Interface mutations in an antibody Fv designed against ribosomal protein bS16

The starting design was an antibody Fv modelled against small ribosomal subunit protein bS16 from the Cyanobacteriota/Melainabacteria group, and it met this target mainly through its heavy chain.

Target sequence: MVKIRLKRLGAKRNPIYRIIVIDSREKREGKAILELGFYNPKKKELKFDKAKALEWIKTGAQPSETVQYLIDNSSDEGILIKKAETTEKKLSKKAKAKLEAEKKETAEVTA

Starting design: VH: QVQLQQPGAELVKPGASVKMSCKASGYNFRDYYMTWVKQRPGQGLEWIGDILAFDGQANYNEKFKSKATLTVDTSSSTAYMQLRSLTSEDSAVYYCARDLLDIAYPEIVLAYWGQGTSVTVSS VL: DIVLTQSPVSLAVSLGQRATISCRASESLYSSGDNYLYWYQQKPGQAPKLLIYRASNLASGIPARFSGSGSRTDFTLTIHPVEADDVATYYCQQGLKLPATFGGGTKLEIK

The two are predicted to dock like this:
Amino acid sequence: MVKIRLKRLGAKRNPIYRIIVIDSREKREGKAILELGFYNPKKKELKFDKAKALEWIKTGAQPSETVQYLIDNSSDEGILIKKAETTEKKLSKKAKAKLEAEKKETAEVTA
Amino acid sequence: QVQLQQPGAELVKPGASVKMSCKASGYNFRDYYMTWVKQRPGQGLEWIGDILAFDGQANYNEKFKSKATLTVDTSSSTAYMQLRSLTSEDSAVYYCARDLLDIAYPEIVLAYWGQGTSVTVSS
Amino acid sequence: DIVLTQSPVSLAVSLGQRATISCRASESLYSSGDNYLYWYQQKPGQAPKLLIYRASNLASGIPARFSGSGSRTDFTLTIHPVEADDVATYYCQQGLKLPATFGGGTKLEIK
């Protein structure tokens, strides 16, 4: 069975992912058939060969739920599509609090 | 609203294992770390480890690496902790807690807590 | 592991007065412009509740009579004025390095 999944890299609590095509029957240390691209959630940076990913899926490769999410939220060029309303749910309390503090420090100067 | 639901109590025998759940709701489960914390009666708090639902990978405190196993089930938005080879030292309340911030932020800050599961190990 | 030492172990304060709780870290918690020190309140039979994040920022829904200060290794939680509802144990926690660690706790009582 061929899967498309994320391979985790990066430091603990600071992950970076590679998007890989892998045969789950091989079990050779998770050796990838092909590397399609990467996703960096901290930088919100996605770049992968979406056309090739879709061709693998057409031939029976199974994407993970998270890979499917990245496919659904990317342009034809495999770049993350950012929509203001769609991405607001990922905004953390920390980011909102930091923004509000910055506004107080600079006074209410018109943006 | 964020909610973490834990079973209230577990009574177990020495040498056994116990697996406890933390059912999450009110947020995108895959986007946040889930942390587990131990508190013995009348004692302070100990960080056991955390797990990221996005990739199912866990970080452990070395003190608990041979004791605890953390897992997640993204289809049910549930985190699990299994404690093995139970002794009286494992009698404690065990909390699950979600970080304040999502996976974009590496800092550990526990904003949302379950009610805790009280584990009693007795002969 | 980063050791957090709280003092005092317990204190009794009259209603309306100031309570001051200290937390000292075995190494600096300062990184990239922020101090990764957090304060929690725990009442008997309840889970801990976040009070202060990054040393000095008030968490959502927490009364302004709670405040945090300090930098690097020396941190303080201040409660002023103390109210009956503040009877609890207070913990500091560092979130800079794995494993996260907690102070030993400080029990606040009303005189």

Residues are numbered sequentially along each chain rather than by an antibody scheme. All structures and effects on binding described here were computed, not measured.

Target R13, in a loop, formed salt bridges with heavy D50 and D99, lay against heavy Y33, P106 and I108, and hydrogen bonded to the backbone of heavy E107. In CDR-H2, heavy F54 rested on target L6, Y17, Y39 and T66, while heavy D55 paired with target R8 and hydrogen bonded to target Y17. Heavy R30 formed a salt bridge with target E65, and light L98 rested on target K12. Each variant was built from, and compared with, the best design so far, called the working design.

Heavy Q57M/I103L was predicted to improve binding and became the working design. The pose shifted, but both positions kept their partners: heavy M57 in CDR-H2 lay against target R8, and heavy L103 in CDR-H3 against target P41. Methionine may suit the hydrocarbon stem of arginine better than glutamine does, although neither mutation was tested alone.

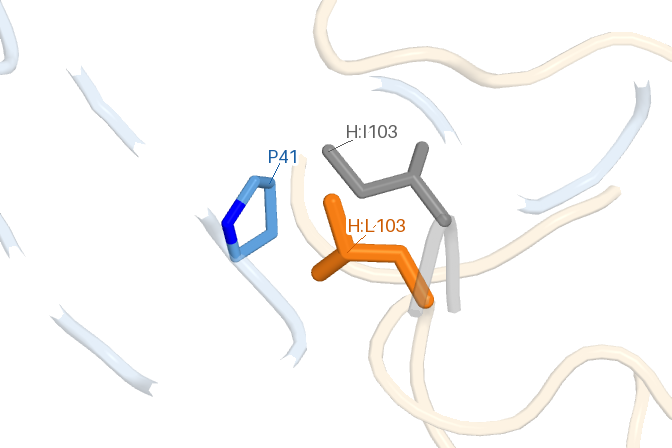
Heavy I103L beside target P41, with the old side chain in gray, the new one in orange and the target in blue. These views use one predicted model apiece and draw its polar contacts as dashes; only those that persist from model to model count as bonds in the text.

Heavy Y33Q/P106Y was predicted to impair binding severely, and no reliable pose emerged. Heavy Y33 in CDR-H1 and P106 in CDR-H3 had both lain against target R13, the proline also making a backbone hydrogen bond. Removing one ring and introducing a larger one nearby may have disrupted the enclosure around this arginine.

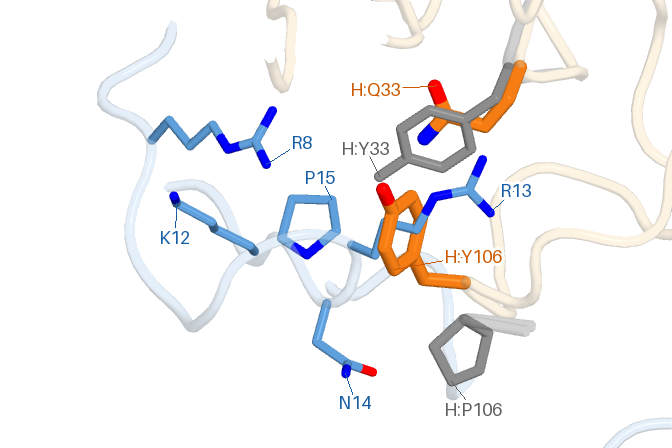
Heavy P106Y/Y33Q overlaid on the earlier pose, near target K12, R13 and N14.

For heavy D55H/L101P, the prediction was a large impairment, with no dependable placement on the target. Histidine could not be expected to replace the salt bridge from heavy D55 to target R8, and the hydrogen bond to target Y17 was also at risk. Heavy L101 in CDR-H3 had only grazed target A101, making the aspartate the likelier loss.

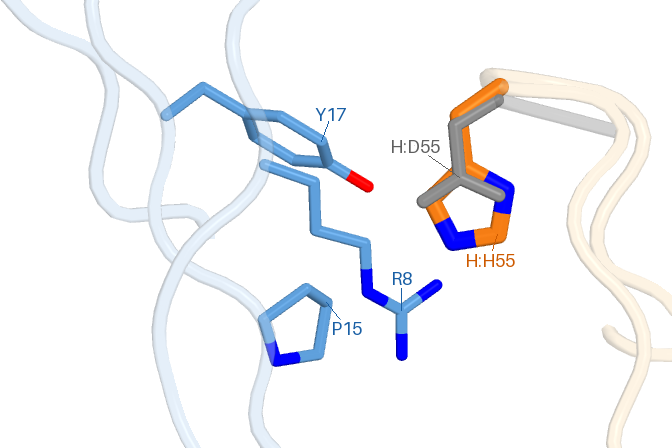
Heavy D55H overlaid on the earlier pose, near target R8, P15 and Y17.

Heavy N28G/R30H/L100Y/D102E was predicted to impair binding and left the pose uncertain. In the working design, heavy R30 in CDR-H1 hydrogen bonded to target T66 and lay against target Y69, which a shorter histidine might not reach. Heavy L100 had rested on target A101, whereas heavy N28 and D102 had no consistent partners.

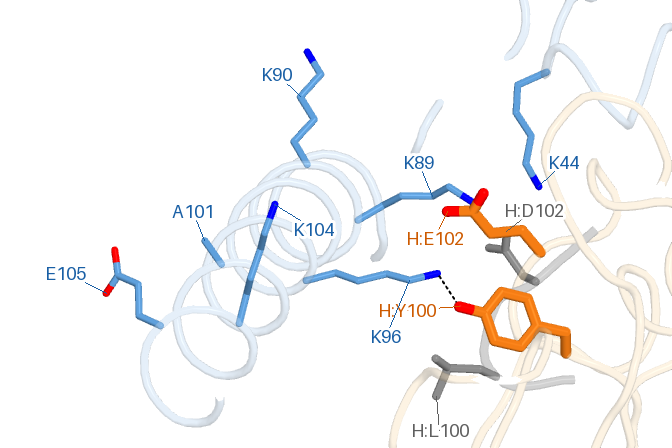
Heavy D102E/L100Y with nearby target residues, including K44 and A101.

With heavy L52F/Y105R, binding was predicted to improve, and both mutations were carried forward. Heavy L52 in CDR-H2 had only brushed target R8, P15 and Y17, whereas phenylalanine packed against target P15 and P41, plausibly because a flat aromatic face suits proline rings. Position 105 in CDR-H3 exchanged a faint contact with target R13 for one with target K42.

As the pose shifted, heavy D31 gained a salt bridge with target K44, and heavy Y33 a hydrogen bond to the backbone of target R13. Heavy P106 lost its contacts with that arginine, and heavy F54 its backbone hydrogen bond to target T66.

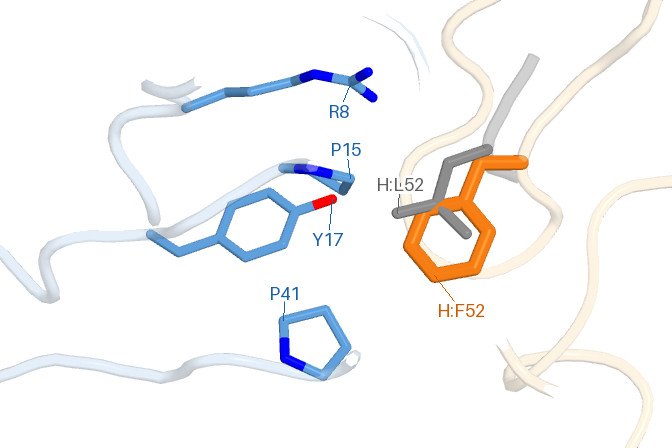
Heavy L52F among target R8, P15, Y17 and P41.

Heavy A104I/Y112Q was predicted to impair binding sharply, leaving no credible pose. Heavy A104 had been in marginal contact with target K42, and heavy Y112 had no regular partner, so the contacts did not explain the result.

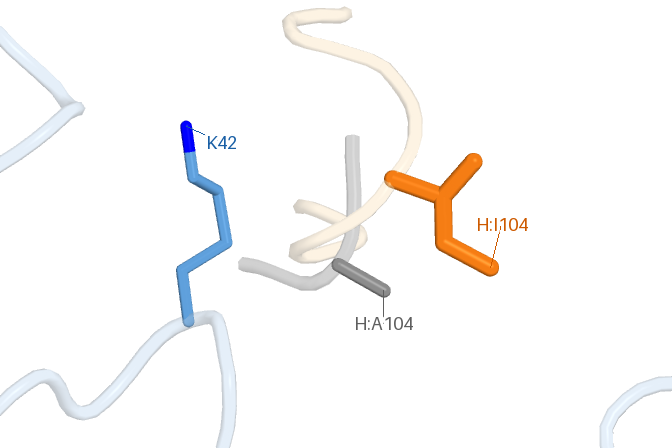
Heavy A104I overlaid on the earlier pose, beside target K42.

A severe impairment of binding was predicted for heavy N28A/Y33D/L100I/E107Y, whose placement was unresolved. Heavy N28 and L100 had made no lasting contacts, but heavy Y33 and E107 both engaged target R13. Although aspartate complements arginine in charge, it lacks the broad face and reach of tyrosine, which may have mattered here.

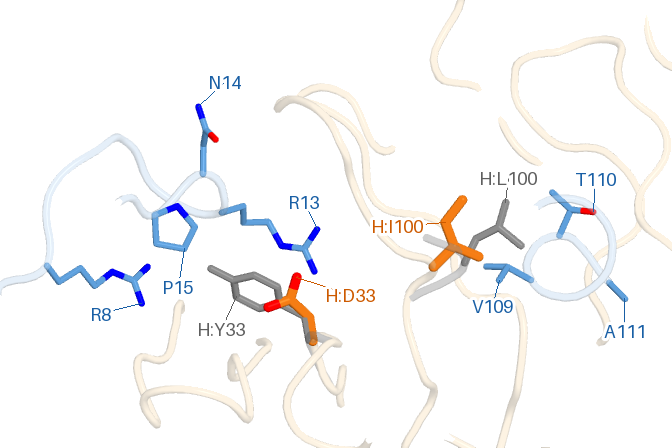
Heavy Y33D/L100I overlaid on the earlier pose, with target residues including R8, R13 and V109.

Heavy F52K/D102E was predicted to impair binding greatly and could not be positioned reliably. Lysine replaced the ring lying on target P15 and P41 and would bring a positive charge near target R8, probably an unfavorable exchange. Heavy D102 had no stable contact to lose.

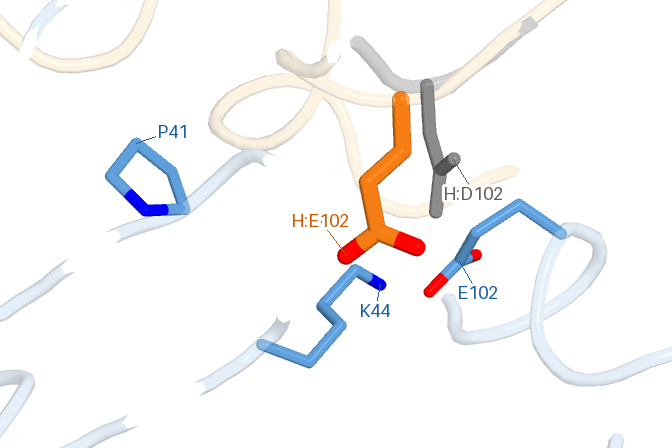
Heavy D102E overlaid on the earlier pose, near target P41, K44 and E102.

Heavy N28S/I108L was predicted to impair binding. Heavy S28 made a glancing contact with target Y69, and heavy L108 in CDR-H3 lay against target R13 as isoleucine had. However, the pose moved, and the hydrogen bond from heavy Y33 switched from the backbone of target R13 to that of K12. This loop may be sensitive to the shape of the side chains around it.

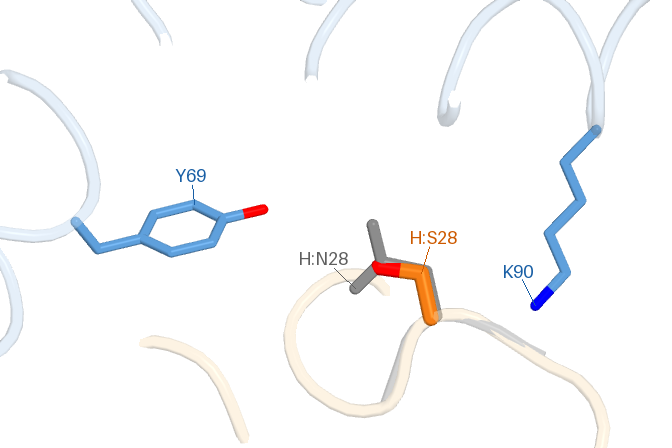
Heavy N28S near target Y69 and K90, with the old binder overlaid on the new pose.

The combination heavy Y33W/T35S/F52Y/F54L was predicted to impair binding severely, and its pose was indeterminate. Leucine would cover less of the patch under heavy F54, which now included target Y69 and L70. Tryptophan lacks the hydroxyl of heavy Y33, while tyrosine at 52 added one beside the target prolines. Heavy T35 had only skimmed target R13. These effects could not be separated.

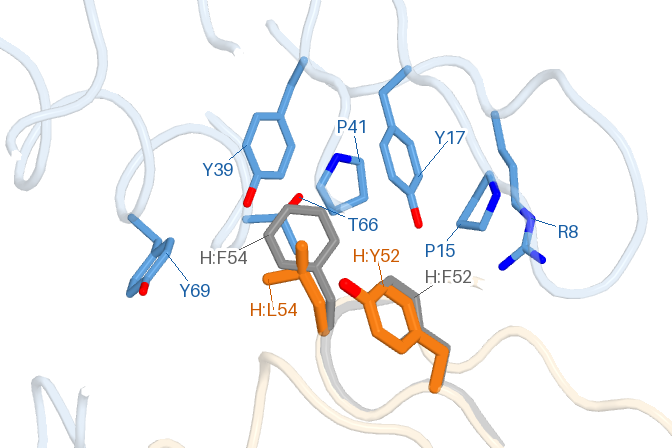
Heavy F54L/F52Y overlaid on the earlier pose, near target P15, Y17, Y39, P41 and Y69.

For heavy Y33H/D50Y, binding was predicted to be greatly impaired, with no trustworthy pose. Both mutations bore on target R13. Tyrosine removed the charge through which heavy D50 in CDR-H2 formed its salt bridge, and histidine shortened the ring-bearing side chain at 33, probably leaving the arginine less well held.

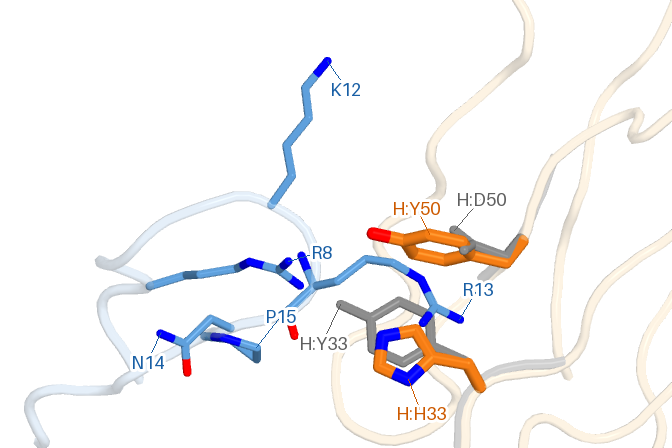
Heavy Y33H/D50Y overlaid on the earlier pose, around target K12, R13 and N14.

Heavy F29R/D102S was predicted to impair binding heavily and yielded no settled pose. Neither original residue touched the target consistently. A phenylalanine at this point in CDR-H1 usually faces the domain core, so arginine may have disturbed the loop itself.

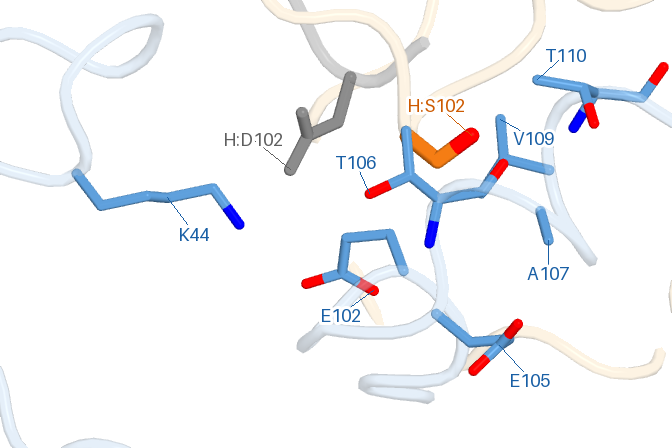
Heavy D102S overlaid on the earlier pose, with target residues including K44, E102 and E105.

A large impairment was predicted for heavy F52W/E107D, for which the pose was unreliable. Tryptophan may have been too bulky for the space by target P15 and P41. Heavy E107 had bonded to target R13 through its backbone, which aspartate could do in principle, though it might alter the shape of CDR-H3.

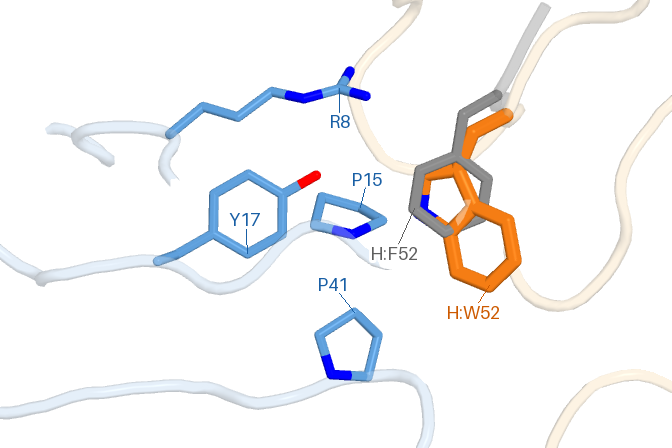
Heavy F52W among target R8, P15, Y17 and P41.

Heavy Y32L/E107F with light Y53K/S60R was predicted to impair binding markedly, without a dependable pose. Only heavy E107 had held a consistent contact, its backbone bond to target R13. Replacing an acid and adding basic residues may have been unfavorable against this basic surface, and the framework mutation light Y53K could have unsettled the neighboring loops.

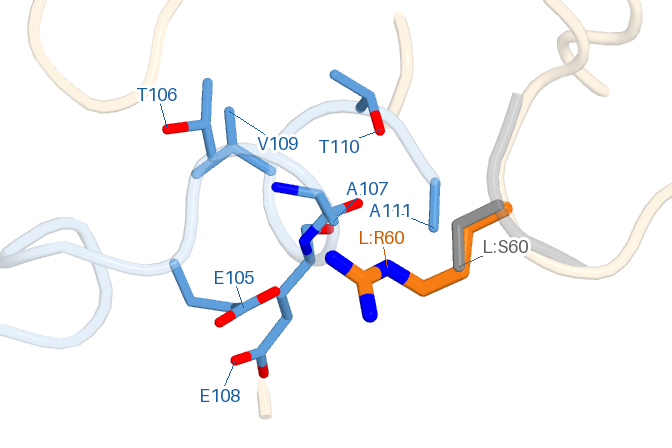
Light S60R overlaid on the earlier pose, near target E105 to A111.

Heavy N59D/L101P/D102G/P106G was predicted to improve binding and became the working design. In the shifted pose, heavy G106 made the backbone hydrogen bond to target R13 that proline had lost, perhaps helped by the flexibility of glycine. Heavy D59 in CDR-H2 only grazed target R13, where asparagine had grazed both K12 and R13. Positions 101 and 102 remained without regular partners. The tolerance of L101P here pointed toward D55H as the cause of the earlier impairment, although the backgrounds differed.

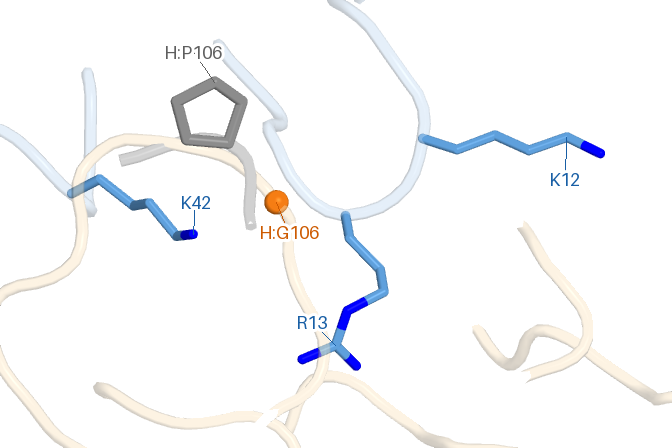
Heavy P106G near target K12, R13 and K42.

Heavy M57W/A104F was predicted to impair binding. Heavy W57 still lay against target R8, and heavy F104 made a backbone hydrogen bond to target K42, where alanine had only brushed N14 and K42. As the pose moved, however, heavy R105 lost its own backbone bond to K42, and heavy F52 lost contact with target Y17. The larger rings may have displaced useful neighbors.

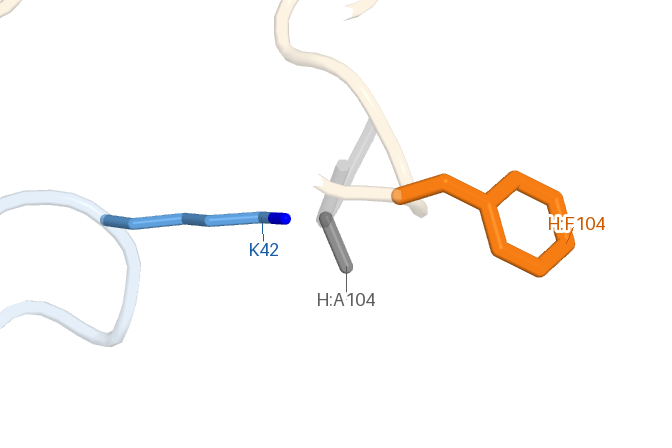
Heavy A104F beside target K42, with the old binder overlaid on the new pose.

The best design overall carried heavy L52F/Q57M/N59D/L101P/D102G/I103L/Y105R/P106G and an unchanged light chain. It was predicted to bind far better than the starting design, with moderate confidence in the modelled interface.

Final design: VH: QVQLQQPGAELVKPGASVKMSCKASGYNFRDYYMTWVKQRPGQGLEWIGDIFAFDGMADYNEKFKSKATLTVDTSSSTAYMQLRSLTSEDSAVYYCARDLPGLARGEIVLAYWGQGTSVTVSS VL: DIVLTQSPVSLAVSLGQRATISCRASESLYSSGDNYLYWYQQKPGQAPKLLIYRASNLASGIPARFSGSGSRTDFTLTIHPVEADDVATYYCQQGLKLPATFGGGTKLEIK

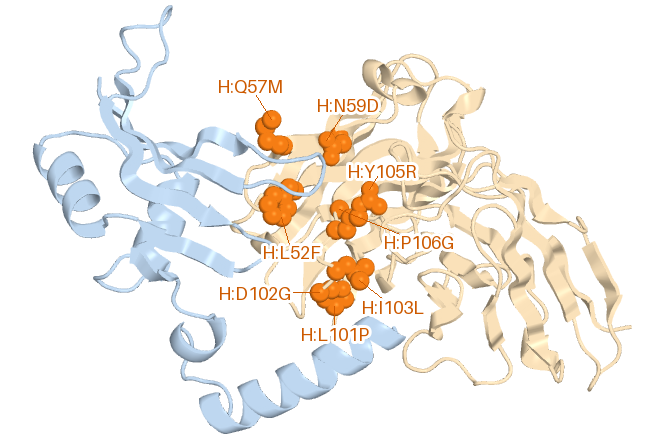
The final complex, with the target in pale blue, the binder in pale orange and the side chains that differ from the start as orange spheres.

The predictions favored enclosing target R13 with acids at heavy 50 and 99, tyrosine at 33, isoleucine at 108 and backbone hydrogen bonds from 106 and 107, with glycine at 106. They also favored phenylalanine at heavy 52, over target P15, Y17 and P41, and at heavy 54, over the largely hydrophobic patch of target L6, Y17, Y39, T66, Y69 and L70. Target R8 was best served by aspartate at heavy 55 and methionine at 57. At the margins, heavy R30 and D31 complemented target E65 and K44, the backbone of heavy R105 bonded to target K42, and light L98 lay on target K12.

The predictions disfavored variants that replaced heavy Y33, F54 or E107, removed the acids at 50 or 55, put lysine or a larger ring in place of F52, or added bulk at 104. Because every variant combined mutations, these preferences were inferences rather than isolated effects.